# Side-chain replacements in a minibinder against FliL

The binder covered a patch of strands on the flagellar protein FliL from Oceanospirillales, along with the side of a neighboring helix. The patch offered aromatic rings, exposed backbone and acidic side chains.

The target sequence, possibly a single domain: MLKRLLLMVFLGALIQPAWAADEPVEGAEDDYVNYIELKPFVSNFVSPGKLRFLKCEITIQVTSSAAHHAVNYHKPEVRHEILMLLSSKEEEQLKTVDAQHLLAQEALGKVQQVLLAEEGEAFVADLFFTSFVLQ

The starting 72-residue minibinder: MSEKEEFLEFLKNSPDSVARAVARALLRGDTEIADKFYQIFLKNYSGDDLTEHVRRARELMLKHMEDFLKEQ

In silico complex, binder last:
């Protein structure tokens, strides 16, 4: 079985590159994957004896065009809730791998809560850090 | 189950959302996106202070990603 051939035929039937220039992706929501990159976040936190900064970049994964539109339409509120979450953290909640995994889960939950409240649906599939720097 | 299938299952169930994103891209055959997220994963976890799961995910990616990225 040529799995690559079947995949190319399926994708070509729904969203060929020549057609993507003129038409939105429709009717392919089960296979739809899109990524929304948010502008960088900078947040301060206090460490013993000094003020330190978190700088991170976040990408949101959506799997439907409706979710893509909802995130973009509500982006200011989404950004506000993420910033409030980041600003609530102390160093111990930011510095370890496990803490960052929990933080990503919490940020995903905040975005889903905004969209549930505003749109009636959580929409967002996942959220991840594409950059995470403590300075 | 093959080693490649075990690798994909391990990443799909990772607590790390970038690792999950790599797996989803590989399963769709989107090698350009998979490589992008793989490089982000390596950047995020370039140090030595890693959890066991992330360390294992990095080892498996280093072992298997070249083969996946060579496929059309």
């Amino acid at each position: 079985m040529l799995k690559r051939l079947l995949l190319m035929v399926f994708l070509g039937a729904l969203i060929q590159p020549a057609w993507a220039a003129d038409e939105p992706v429709e009717g392919a929501e089960d296979d739809y994957v899109n990524y929304i990159e948010l502008k960088p976040f900078v947040s301060n936190f206090v460490s013993p004896g000094k003020l330190r900064f978190l700088k991170c970049e976040i990408t949101i994964q959506v799997t439907s065009s409706a979710a893509h539109h909802a995130v973009n339409y509500h982006k200011p509120e989404v950004r506000h809730e993420i910033l409030m979450l980041l600003s609530s953290k102390e160093e111990e909640q930011l510095k370890t791998v496990d803490a960052q995994h929990l933080l990503a889960q919490e940020a995903l939950g905040k975005v889903q809560q905004v969209l549930l409240a505003e749109e009636g649906e959580a929409f967002v599939a996942d959220l991840f850090f594409t950059s995470f720097v403590l300075q | 189950m093959s080693e490649k299938e075990e690798f994909l299952e391990f990443l799909k169930n990772s607590p790390d959302s970038v690792a999950r994103a790599v797996a989803r891209a590989l399963l769709r055959g989107d090698t350009e996106i998979a490589d992008k997220f793989y490089q982000i994963f390596l950047k995020n976890y370039s140090g030595d202070d890693l959890t066991e799961h992330v360390r294992r995910a990095r080892e498996l990616m280093l072992k298997h990603m070249e083969d996946f990225l060579k496929e059309q």

Binder helices 2 and 3 lay across the target's Y35 and its stretch from D126 to T130, while nearby binder loops reached the target's V97 and H101. Nothing was measured in a laboratory: all structures and effects came from computer predictions. Each candidate was built on the current lead, initially the starting design, and compared with it.

## The central helices and their flanking loops

The first candidate, D16Y+S17V+N44Q, was predicted to be severely damaging. Binder D16 had hydrogen-bonded to the target's H101, while S17 and N44 had bonded to the backbone of the target's L127 and F129. Valine cannot make serine's side-chain bond, but no reliable binding arrangement emerged, and the loss could not be assigned to one replacement.

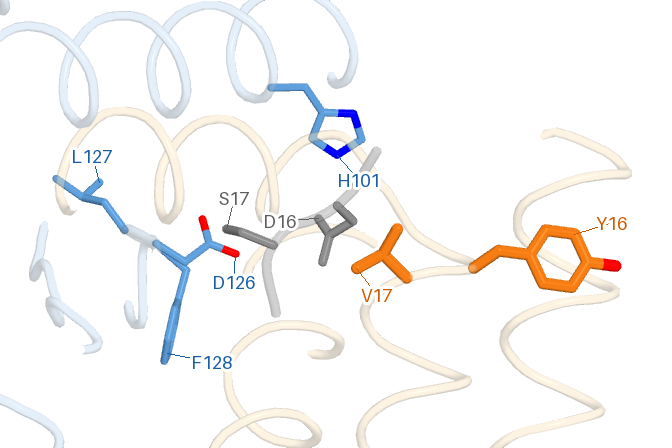
S17V and D16Y on the earlier pose near target H101, L127 and F128, with old side chains gray, new ones orange and target residues blue. Throughout, dashed lines are the polar contacts of just the one model drawn; the description keeps to bonds found in a majority of the models.

R20K+I40A+N44D was also strongly disfavored by the calculation. Binder R20 had formed a salt bridge with the target's D126, and I40 had rested on the target's T130. Lysine's shorter reach, alanine's small size or a new charge near the target backbone could each have contributed, but the binder's placement was too uncertain to tell.

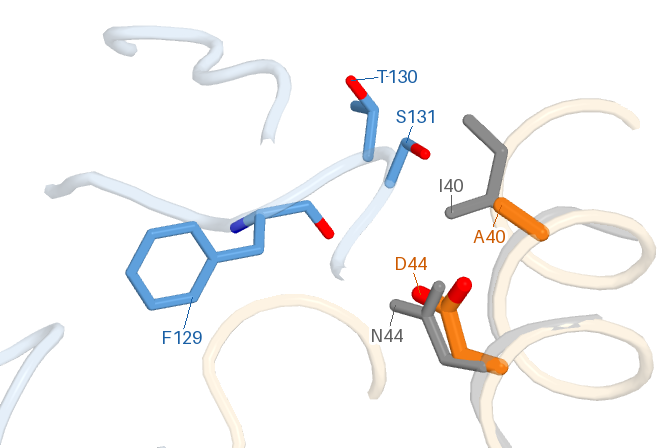
N44D and I40A on the earlier pose, beside target F129, T130 and S131.

With T51M, predicted affinity decreased sharply. The binder's loop threonine had touched the target's V97, whereas methionine met the target's P48 in a different binding orientation. The longer side chain may not have fitted the original space.

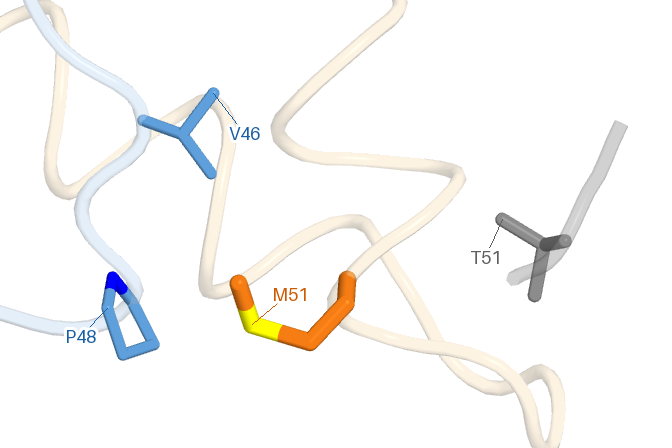
T51M near target V46 and P48, with the old binder laid onto the new pose.

R24A+I33V+I40N was expected to hurt badly. Binder R24 had engaged the target's Q61 and D126, and the two isoleucines had covered the target's Y35 and T130. Smaller or more polar side chains plausibly weakened several contacts at once, and the model found no dependable complex.

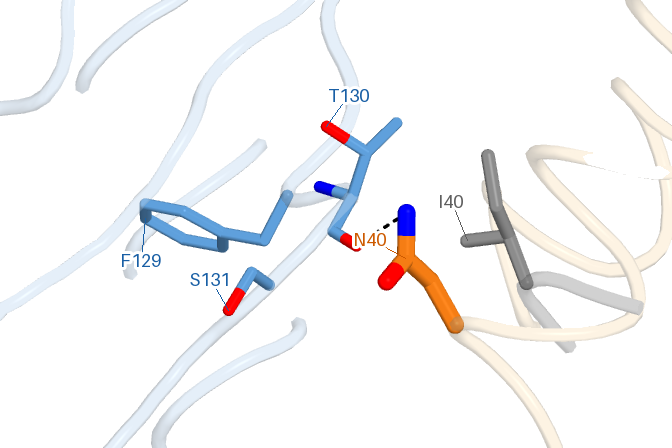
I40N beside target F129, T130 and S131.

## The strand around F128 and the binder's periphery

The calculation heavily disfavored V18Y. Valine in binder helix 2 had sat against the target's F128, and with tyrosine the binder could not be placed reliably. The bulky ring probably exceeded the room available at this central position.

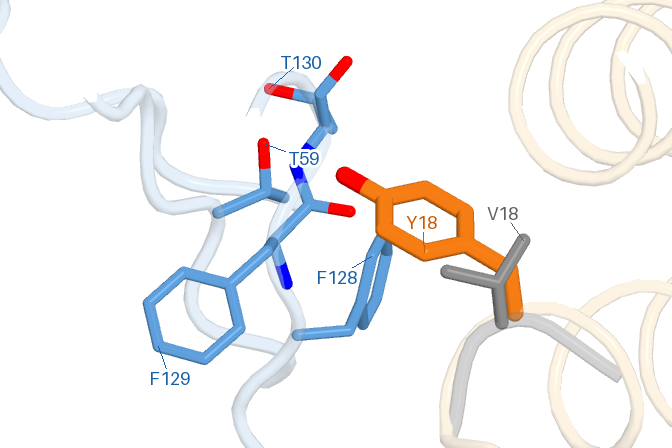
V18Y on the earlier pose, near target T59, F128, F129 and T130.

N44L was predicted to be advantageous and became the current lead. In binder helix 3, asparagine's hydrogen bond to the backbone of target F129 gave way to leucine lying against target S131. That bond was therefore dispensable. Leucine may have covered the strand without the cost of stripping water from an amide.

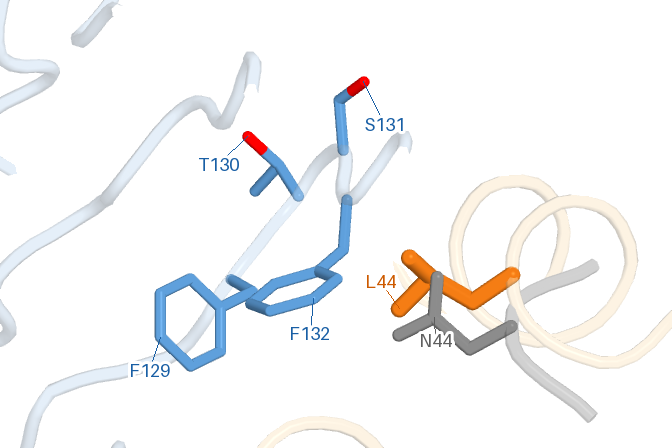
N44L alongside target F129, T130, S131 and F132.

D49E left predicted affinity essentially unchanged and was not adopted. Both acids only grazed the target's V97 from their binder loop, so the extra carbon apparently had little to offer.

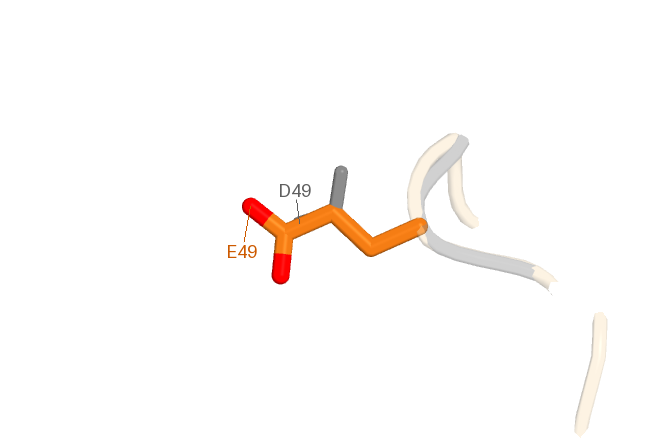
D49E, with no target residue close enough to be drawn.

E5S+G29W+E71F was predicted to be highly damaging. These binder positions, in helix 1, a loop and helix 4, made no lasting target contact before or after, yet the binder shifted on the target. The contacts offered no explanation, although replacing a loop glycine can strain a fold.

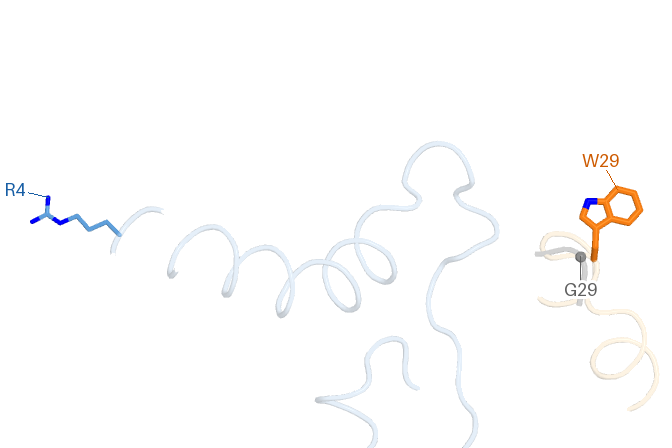
G29W near the target's R4.

Predicted affinity fell steeply with K4R+E9D+S17E, and no trustworthy complex remained. Only S17 had been in steady contact, bonding to the backbone of target L127 and touching target F128. A larger, charged residue might fit poorly there, but the two replacements in binder helix 1 could not be excluded as causes.

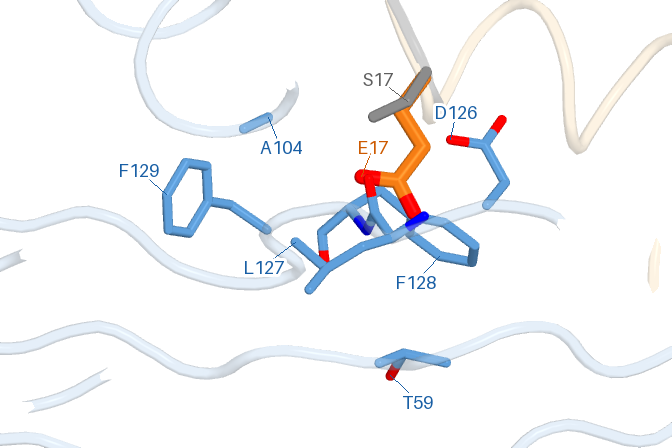
S17E on the earlier pose, near target A104, D126, L127 and F128.

## The rims of the interface

R24Y was favored by the calculation and joined N44L in the current lead. Arginine in binder helix 2 had made a hydrogen bond to target Q61 and a salt bridge with target D126, while tyrosine instead leaned on target V33. Polar pairs near water often contribute little net energy, so covering a nonpolar side chain may have been the better trade.

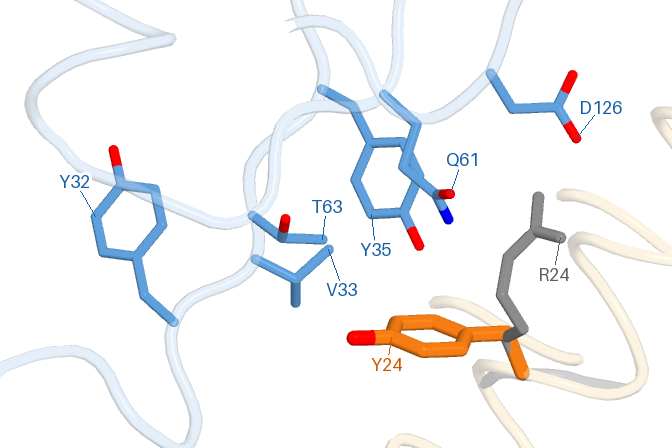
R24Y among target V33, Y35, Q61 and D126.

L50E was expected to hurt considerably. Leucine and glutamate alike merely brushed the target's V97, so contacts did not explain the drop. A further negative charge beside the binder's D48 and D49 may have unsettled their loop.

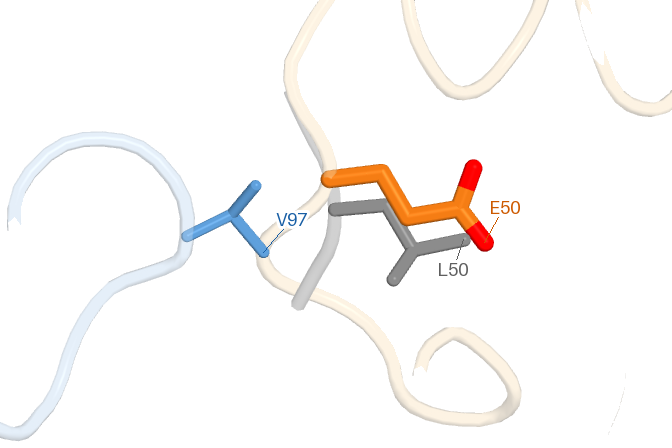
L50E near the target's V97.

For F37I, the predicted damage was large. The phenylalanine in binder helix 3 had touched both Y35 and F128 of the target, and isoleucine yielded no convincing bound structure. A greasy side chain was apparently insufficient without the ring's breadth and reach.

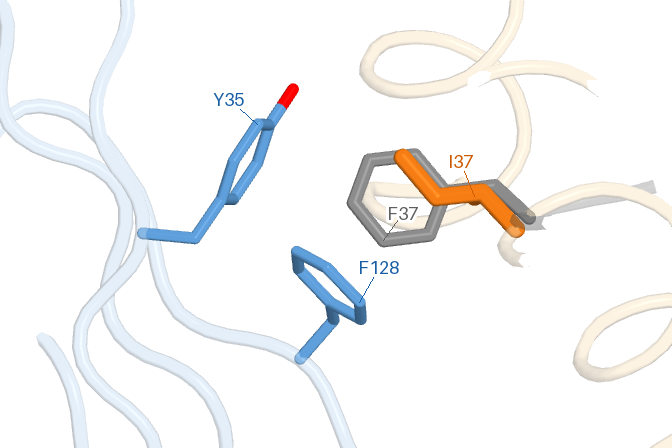
F37I beside target Y35 and F128.

D48L caused a steep decrease in predicted affinity. The binder's loop aspartate had made no persistent target contact, yet with leucine the binder's placement became uncertain. No lost contact accounted for this.

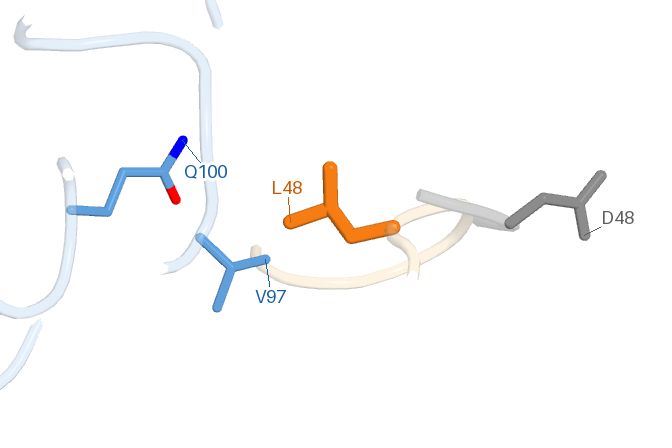
D48L on the earlier pose, near target V97 and Q100.

D35E was predicted to be tolerated, with no clear gain, and the current lead stayed as it was. Neither acid at this position in binder helix 3 engaged the target consistently, and the charge was preserved.

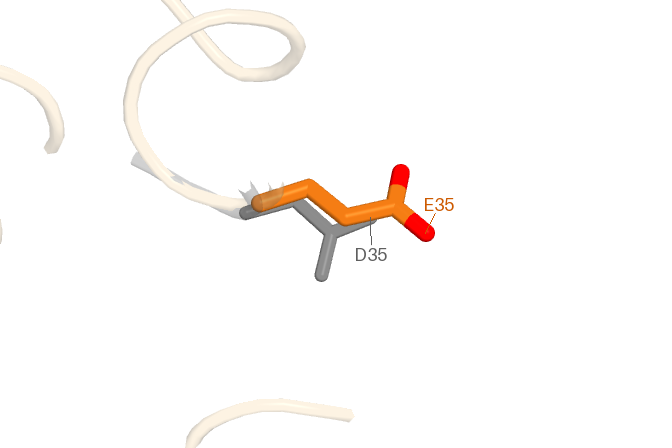
D35E, with no target residue near enough to appear.

## The target helix bearing V97 and H101

I33M+D48L+D49E was expected to help, and all three replacements entered the current lead. Binder M33 kept isoleucine's contact with target Y35, and E49 still only skimmed target V97. L48 now lay against the target's T96 and V97, while binder L44 gained a contact with target F129.

The added nonpolar coverage was a plausible reason, but no single replacement could be credited. D48L alone had been strongly disfavored on the same lead, and D49E had been neutral on an earlier one. Leucine's value evidently depended on one or both of its companions.

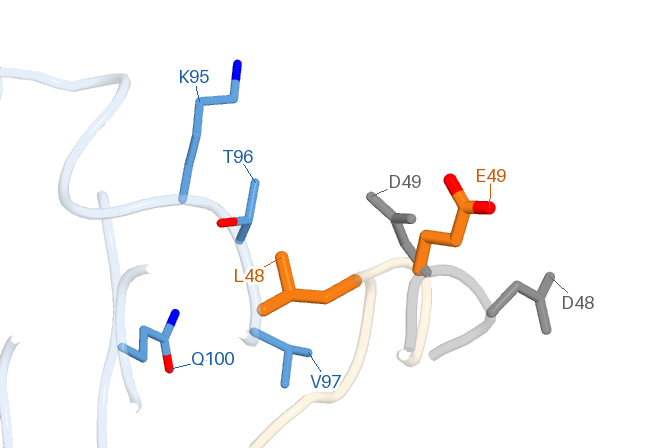
D48L and D49E near target K95, T96, V97 and Q100, with the old binder laid onto the new pose.

V54Q was predicted to be very damaging. Valine in binder helix 4 had scarcely reached the target's V97 and H101, while glutamine touched both and hydrogen-bonded to H101. However, binder Y45 lost its own bond to H101, and L48 lost contact with target T96. The new side chain seemed to displace better interactions than it supplied.

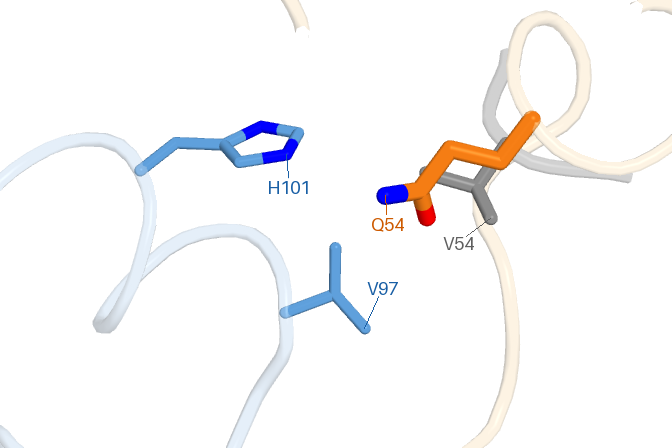
V54Q beside target V97 and H101.

The calculation was indifferent to K12R, which was not carried forward. This position in binder helix 1 kept its positive charge and had no stable target contact with either side chain.

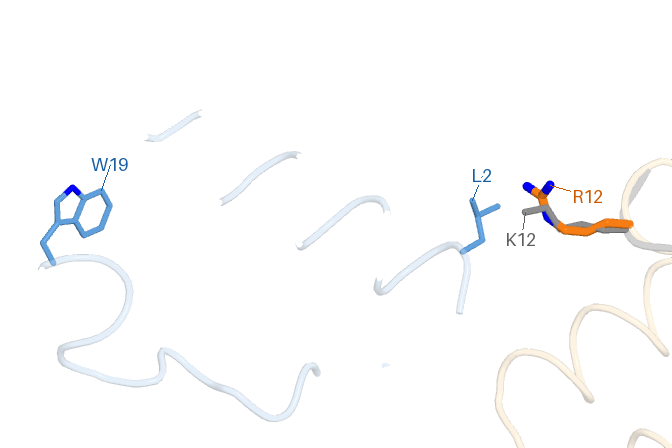
K12R near the target's L2 and W19.

D16T brought a large decrease in predicted affinity. Threonine in this binder loop still touched and hydrogen-bonded to target H101, but binder L48 came away from target T96. Aspartate's charge or geometry may have helped seat the binder, though the retained contacts left the cause unclear.

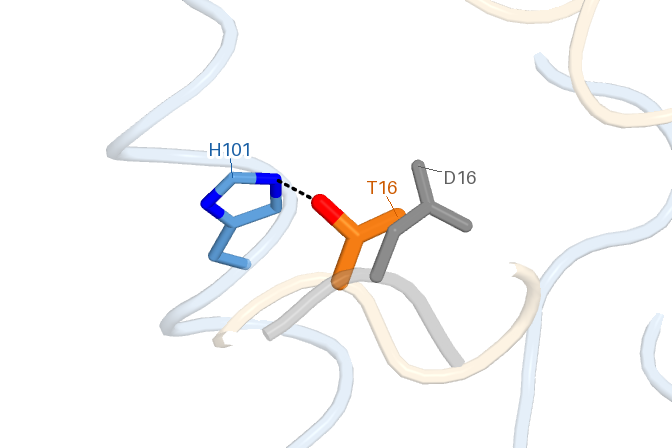
D16T beside the target's H101.

## The interface as a whole

The best design carried R24Y+I33M+N44L+D48L+D49E. Its interface was modelled with confidence, and the calculation favored it far above the starting design.

Its sequence: MSEKEEFLEFLKNSPDSVARAVAYALLRGDTEMADKFYQIFLKLYSGLELTEHVRRARELMLKHMEDFLKEQ

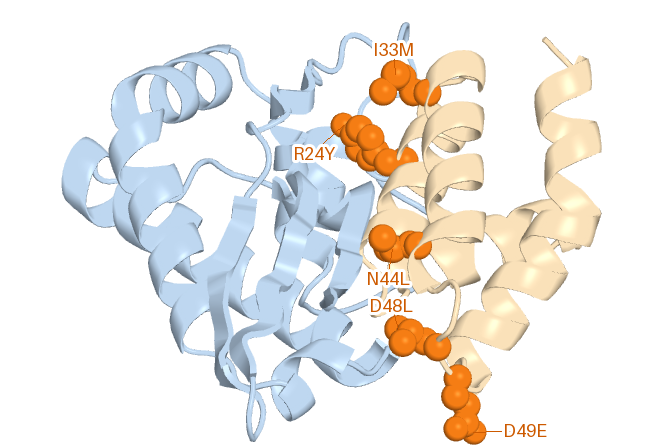
The final complex, with the target pale blue, the binder pale orange and the side chains that differ from the start as orange spheres.

The predictions favored a closely fitted center around the target's F128, with small binder residues at S17, V18 and A21, and the ring of F37 spanning to target Y35. They preferred binder Y24 over arginine beside target V33, and L44 over asparagine along target F129 and S131. Binder L48 against target T96 and V97 was favored only together with M33 and E49.

Around the target's H101 and V97, the preferred binder residues were D16 and Y45 as hydrogen-bond partners, compact T51 and V54, and nonpolar L50. Binder I40 on target T130 and the salt bridges from binder R20 and K36 to target D126 and E37 persisted, although none was tested alone.

The calculations argued against extra bulk at binder positions 18 and 51, loss of the ring at 37, threonine at 16, a negative charge at 50 and a competing hydrogen-bond partner at 54. They favored adding nonpolar coverage at the edges, provided the existing contacts stayed in place.